Side-chain changes in a nanobody directed at a RusA-like nuclease

A tyrosine on a helix is the lone aromatic residue of the site considered here, a surface of helices, strands and loops on the RusA-like crossover junction endodeoxyribonuclease from Actinomyces. None of the nanobody binders described has been made or assayed, so every structure and every effect on binding is a prediction.

Target sequence: MTTNAITTGAGVLVWEAPMRLAAADVLTGNGRDGRREKIRKTRAIRTVAEATARYRRAPHLHRARIVIGVDYPDRRRRDIHNLHWTVKPLVDGLTRAGLLPDDDDRHLDGITLQPSGRLSPKILGQRTYTFHIHVYQEPQP

Starting nanobody: QLQLVESGGGLVQAGGSMRLSCAASRNIGPFYMGWHRQAPGKQRELVAKILILSTSYADSVKGRFTISRDNTKNTVYLQMNSLKVEDTAVYYCAAIHSSEVFEYWGQGTQVTVSS

Predicted complex (target, then binder):
Amino acid sequence: MTTNAITTGAGVLVWEAPMRLAAADVLTGNGRDGRREKIRKTRAIRTVAEATARYRRAPHLHRARIVIGVDYPDRRRRDIHNLHWTVKPLVDGLTRAGLLPDDDDRHLDGITLQPSGRLSPKILGQRTYTFHIHVYQEPQP
Amino acid sequence: QLQLVESGGGLVQAGGSMRLSCAASRNIGPFYMGWHRQAPGKQRELVAKILILSTSYADSVKGRFTISRDNTKNTVYLQMNSLKVEDTAVYYCAAIHSSEVFEYWGQGTQVTVSS
């Protein structure tokens, strides 16, 4: 029995995983993608997130808070809020893997998206983003 | 732990087509997939790769080869058209998760193109 559930009032980190996406596969809302391409990317991100959660044995929680640190592909200034287009299907994928029964306000206390201060490496010659997913189990109010 | 098994190789005449398949033992959604080949006496070379949606090809196969993936079948394909004798090689399926180099490899399938 693993005892990693120390409750501090800020929640307990119970799971974490990296998820790396090619920069071309990331949705920012201000991109050049047409509607069909946005739908295709949304579906793909959800599928990868679901598979990541299953592969890395994400827990099944009733309630959680999620913090995502982002490694950018370069040092250019960016509005991190544009990554919500990617984060939404990402979290939906985690939910489909069973992390939460649903990703609404009854079960998801919030999502914090923040830059990590690190750069994401090129993978097979492609610029990437890395999403460092941290899941906290919150104490009941 | 990911296991990869290639199939679909064999003998084909120049100008012909062949489709390689790579069956994975687990969901391939979190993996970036690639096809490599190694001709006798040559170094192994990356032929095609697919991240999530983004594909890339070696110059020698652009326009002739197409990589695709079917996450519901945990399978990656390499469609090879307009085959040339110089495409003769053992073709390997490979996967990468979080490292910067391919971590998982199949045992390979032989493709022989005769003139």

Residues are numbered sequentially along each chain, without an antibody scheme. Each round alters the working design, the best binder so far, and is judged against it.

Round 1 makes Ser54Met in the binder's CDR2. The starting nanobody cannot be placed reliably on the target, so the serine has no assignable partners. The variant ranks better and becomes the working design. Met54 lies against target Gln126, and its longer, nonpolar side chain probably supplies packing that serine cannot.

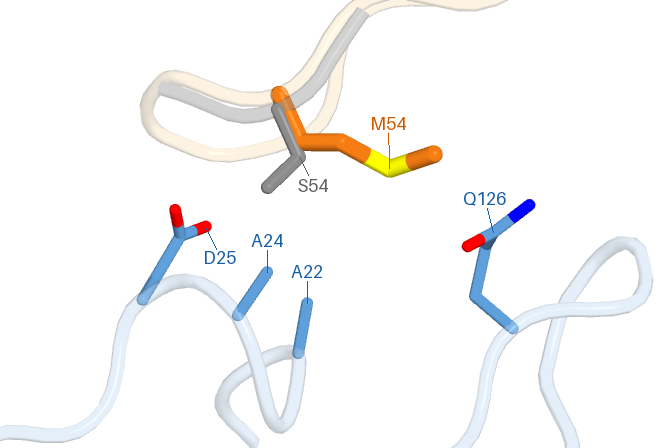
Ser54Met near target Ala24, Asp25 and Gln126, with the old side chain gray, the new one orange and target residues blue. Throughout, dashed lines are the polar contacts of just the one model drawn; only those that persist from model to model count as bonds in the text.

Round 2 tries His97Arg in CDR3, where the histidine rests on the target's helical tyrosine, Tyr55. Predicted affinity is lower, and His97 stays. The variant's placement is uncertain, but losing the ring and bringing a positive charge near target Arg56 may both be unfavorable.

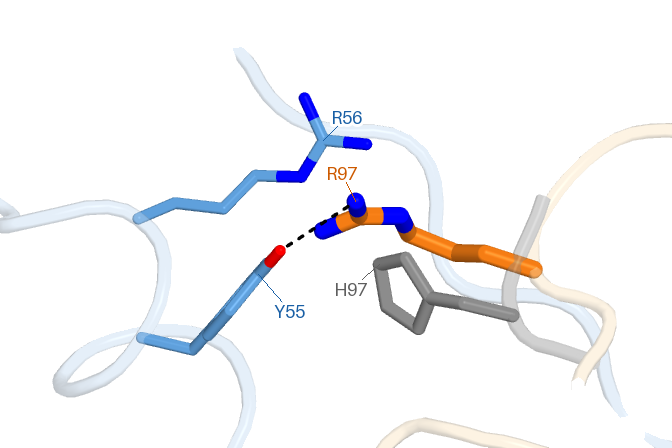
His97Arg beside target Tyr55 and Arg56.

Round 3 introduces Leu51Phe at a CDR2 leucine that touches target Gln126. The change is predicted to weaken binding greatly and is dropped. No dependable binding mode emerges, possibly because the rigid ring needs more room than leucine does.

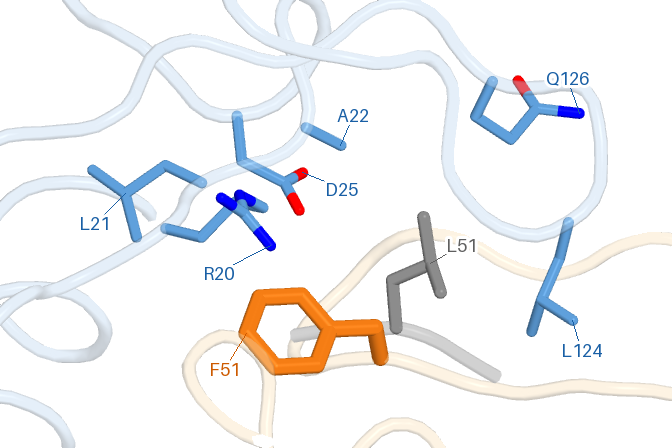
Leu51Phe overlaid on the earlier pose, with target Ala22, Leu124 and Gln126.

Round 4 tests Ile52Lys in CDR2, where isoleucine meets target Leu21 and Val48. The variant ranks far worse and is set aside. Its position on the target is unresolved, though pressing a charged amine against this hydrophobic patch would be expected to carry a desolvation cost.

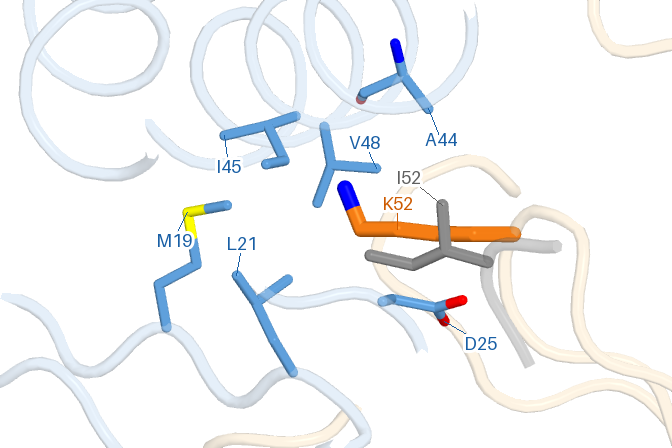
Ile52Lys superimposed on the earlier pose, near target Leu21, Asp25 and Val48.

Round 5 makes Glu100Ile in CDR3. The glutamate lies along Pro121 and Ile123 in a target loop. Predicted affinity falls, so Glu100 remains. The variant has no well-defined complex. Although those partners are nonpolar, a shorter, branched side chain may fit them poorly, or the lost charge may matter.

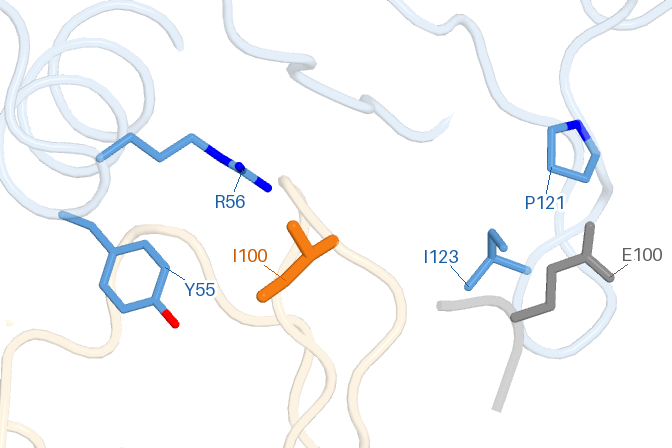
Glu100Ile laid onto the earlier pose, with target Arg56, Pro121 and Ile123.

Round 6 tries Ser98Gln at a CDR3 serine that only grazes target Arg20 and Arg56. It ranks worse and is not kept. The glutamine's contacts cannot be assigned with confidence; one possibility is that the space beside the target strand suits only a small residue.

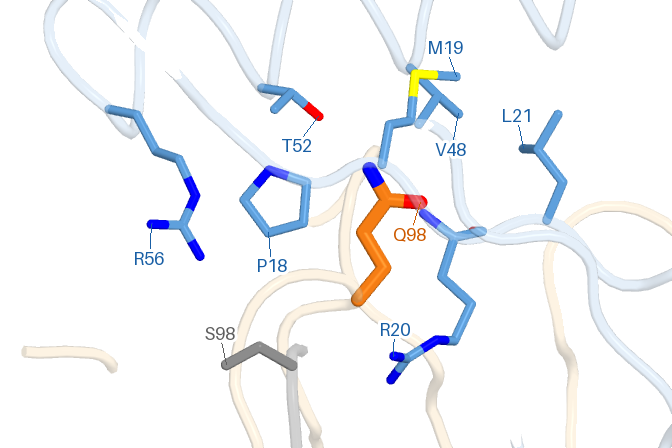
Ser98Gln overlaid on the earlier pose, near target Arg20, Thr52 and Arg56.

Round 7 moves to CDR1 with Pro30Phe, replacing a proline that sits against target Ala51. The change is predicted to weaken binding, and proline is retained. The variant lacks a reliable placement. A compact residue that restrains the loop may suit this helix face better than a bulky aromatic.

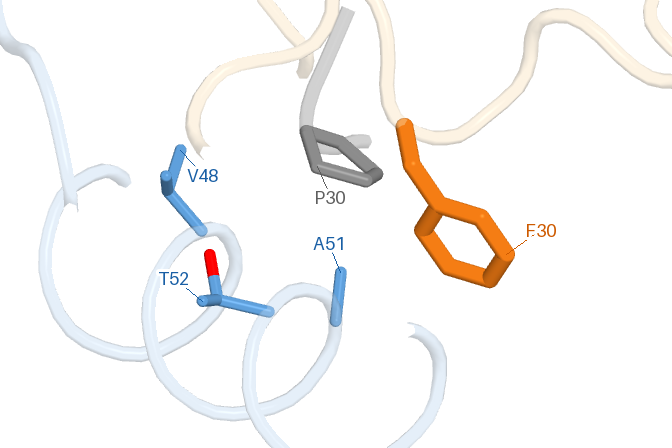
Pro30Phe with target Val48, Ala51 and Thr52.

Round 8 makes Tyr32Phe in CDR1. The tyrosine hydrogen-bonds to the backbone of target Arg20 and contacts target Ile123. Predicted affinity is much higher, and the working design becomes Tyr32Phe + Ser54Met. Phe32 keeps the Ile123 contact and now packs against Arg20. The hydroxyl may have cost more to bury than its hydrogen bond returned, or held the ring in a poorer position.

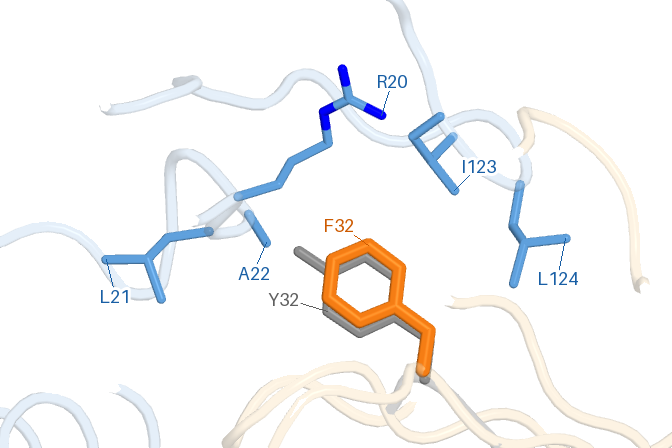
Tyr32Phe among target Arg20, Leu21 and Ile123.

Round 9 tests Phe31Asn at the adjacent CDR1 position, whose ring leans on target Tyr55. The variant ranks far worse and is discarded. It finds no convincing orientation, consistent with a small polar amide being a poor substitute for aromatic packing.

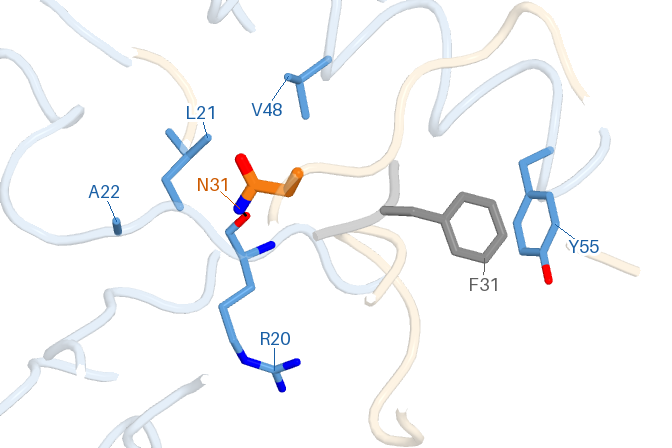
Phe31Asn with target Leu21, Val48 and Tyr55.

Round 10 makes Phe31Val, again replacing the ring that meets target Tyr55. Predicted affinity is lower, and Phe31 stays. Val31 has no persistent partner, and binder Arg26 also leaves Tyr55. Binder Pro30 gains target Val48, while binder Ser99 hydrogen-bonds to the backbone of target Pro18. Nonpolar character alone seems insufficient without the reach of the ring.

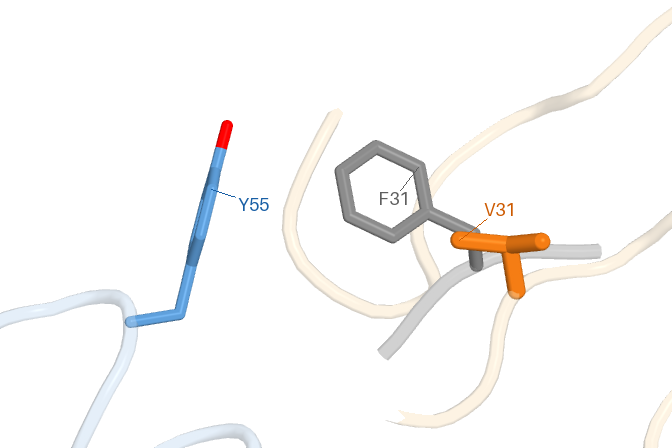
Phe31Val and target Tyr55.

Round 11 introduces Ile96Gly in CDR3, where isoleucine contacts target Leu124. The change is predicted to weaken binding sharply and is rejected. Glycine makes no lasting contact, and the nanobody sits differently on the target. Lost hydrophobic packing and a more flexible loop could both contribute.

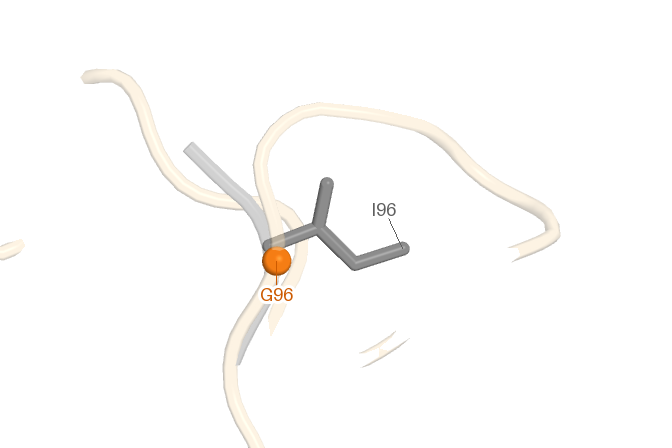
Ile96Gly with the old binder laid onto the new pose and no target residue near enough to draw.

Round 12 tries Gly29Trp in CDR1, where glycine just brushes target Val48 and Ala51. The variant ranks far better, making the working design Gly29Trp + Tyr32Phe + Ser54Met. Trp29 rests on target Thr47 and Val48, and its broad indole probably covers helix surface that glycine leaves open.

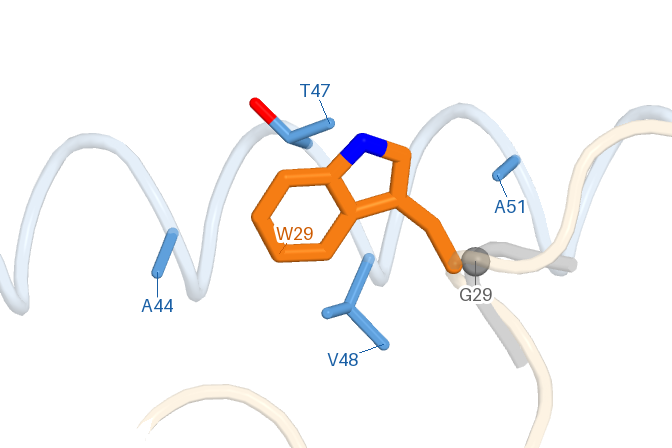
Gly29Trp beside target Thr47, Val48 and Ala51.

Round 13 makes Glu100Met at the CDR3 glutamate, which still contacts target Pro121 and Ile123. Predicted affinity is much lower, and the change is dropped. Met100 instead meets target Tyr55 and Arg56. The backbone of binder Ile52 gains a hydrogen bond to target Asp25, and binder Ser98 and Ser99 bond to the target backbone at Arg20 and Pro18, respectively. However, binder Pro30 and Phe31 lose Tyr55, and Pro30 also loses target Thr52. With both nonpolar replacements disfavored, a negative charge may suit this arginine-rich target, although no salt bridge is seen to confirm it.

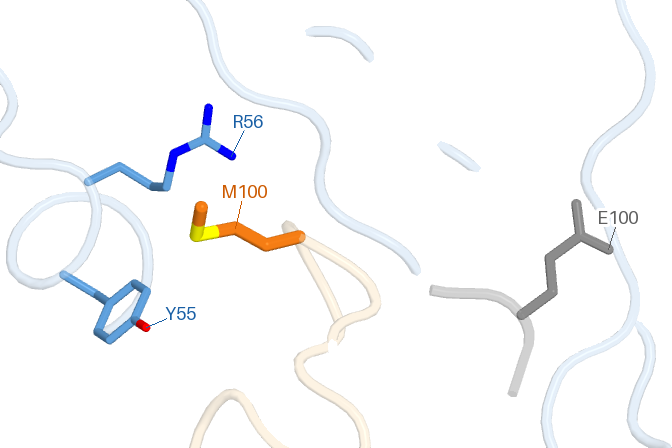
Glu100Met near target Tyr55 and Arg56, with the old binder laid onto the new pose.

Round 14 tests Leu51Val in CDR2, where leucine now touches target Ala22 and Gln126. The variant ranks far worse, so Leu51 remains. Valine keeps Ala22 but loses Gln126. Binder Phe32, Ile96 and His97 pick up target Thr128, Ile123 and Thr52, respectively, while binder Pro30 parts from target Thr52 and Tyr55, and binder Phe31 from Tyr55. Since a larger and a smaller residue both fare badly, the position appears to need leucine's particular length and shape.

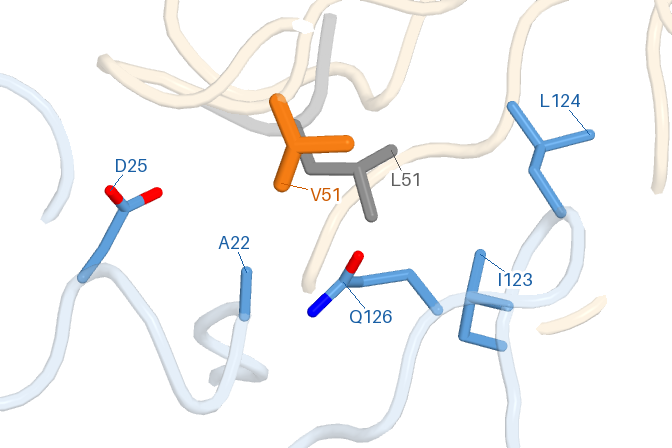
Leu51Val with target Ala22, Leu124 and Gln126.

Round 15 tries Trp29Phe at the CDR1 tryptophan lying on target Thr47 and Val48. It is predicted to weaken binding greatly, and tryptophan is kept. Phe29 holds Val48 but trades Thr47 for target Ala51 and Tyr55. Binder Pro30 loses target Thr52 and Tyr55, and framework Leu46 loses target Leu124. The smaller ring may settle farther along the helix and displace the neighboring proline.

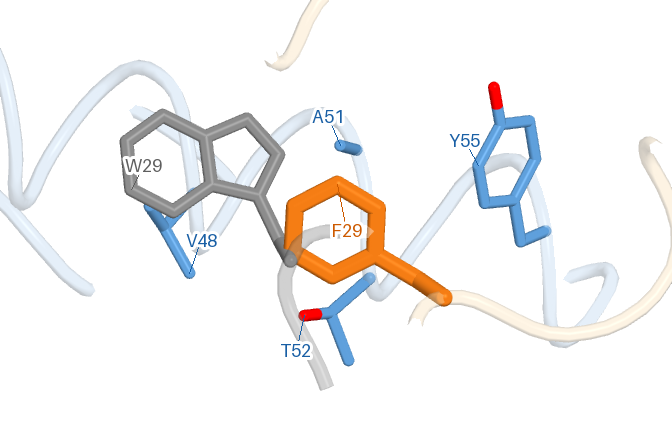
Trp29Phe near target Val48, Ala51 and Tyr55, with the old binder superimposed on the new pose.

Round 16 makes Phe32Tyr in CDR1, where the ring now contacts target Arg20, Leu21 and Ile123. Predicted affinity is much lower, and Phe32 stays. Tyrosine keeps Ile123 and hydrogen-bonds to the backbone of Arg20 and Leu21, while framework Leu46 separates from target Leu124. As in round 8, nonpolar packing appears to be worth more here than the hydroxyl's bonds.

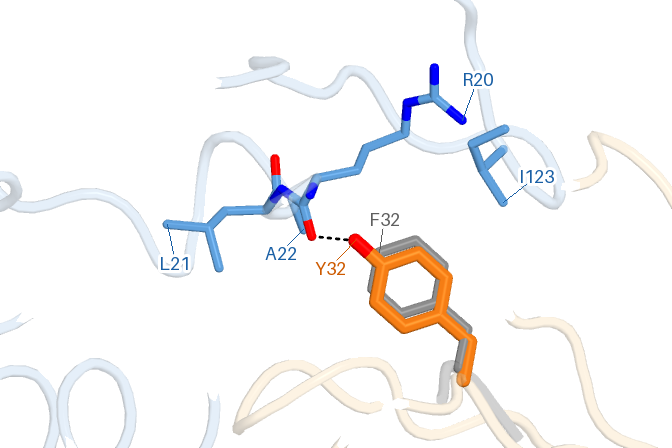
Phe32Tyr among target Arg20, Leu21 and Ile123.

The best design overall is Gly29Trp + Tyr32Phe + Ser54Met, which ranks far better than the start and has a confidently predicted interface.

Final nanobody: QLQLVESGGGLVQAGGSMRLSCAASRNIWPFFMGWHRQAPGKQRELVAKILILMTSYADSVKGRFTISRDNTKNTVYLQMNSLKVEDTAVYYCAAIHSSEVFEYWGQGTQVTVSS

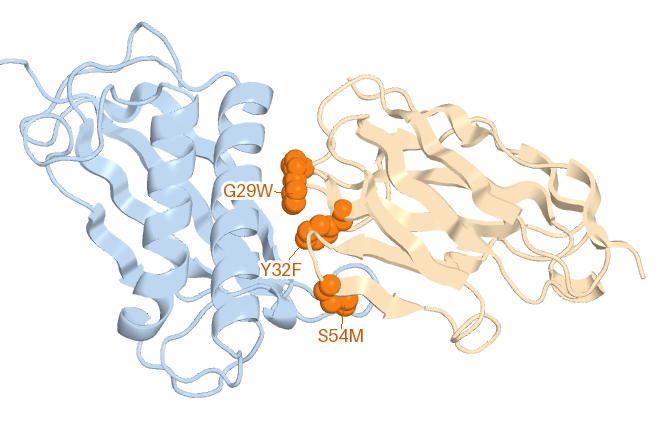
The whole final complex, with the target pale blue, the binder pale orange and the side chains of Gly29Trp + Tyr32Phe + Ser54Met as orange spheres.

The predictions favor a binder that covers the target helix from Thr47 to Arg56 with rings. Binder position 29 prefers tryptophan, over target Thr47 and Val48, and position 30 a compact proline, against target Ala51, Thr52 and Tyr55. Binder Arg26, Phe31 and His97 also gather around that tyrosine, with the histidine hydrogen-bonded to target Arg56. At binder position 32, a ring without a hydroxyl is favored against target Arg20, Leu21 and Ile123.

In CDR2 the predictions favor nonpolar, nonaromatic side chains: Leu51 on target Ala22 and Gln126, Ile52 on target Val48, and Met54 on target Ala24 and Gln126. In CDR3 they favor Ile96 on target Leu124, a small Ser98, and Glu100 along target Pro121 and Ile123. Other modelled contacts remain untested by any change. Binder Leu53 lies on target Arg40, Lys41 and Ala44, the CDR2 backbone hydrogen-bonds to target Asp25, and binder Leu46, Lys49 and Phe102 surround target Leu124.

The predictions argue against added bulk at binder positions 30, 51 and 98, smaller side chains at 29, 31, 51 and 96, positive charge at 52 and 97, and nonpolar replacements at 100. They also disfavor changes that gain hydrogen bonds while giving up the packing around target Tyr55 or Leu124.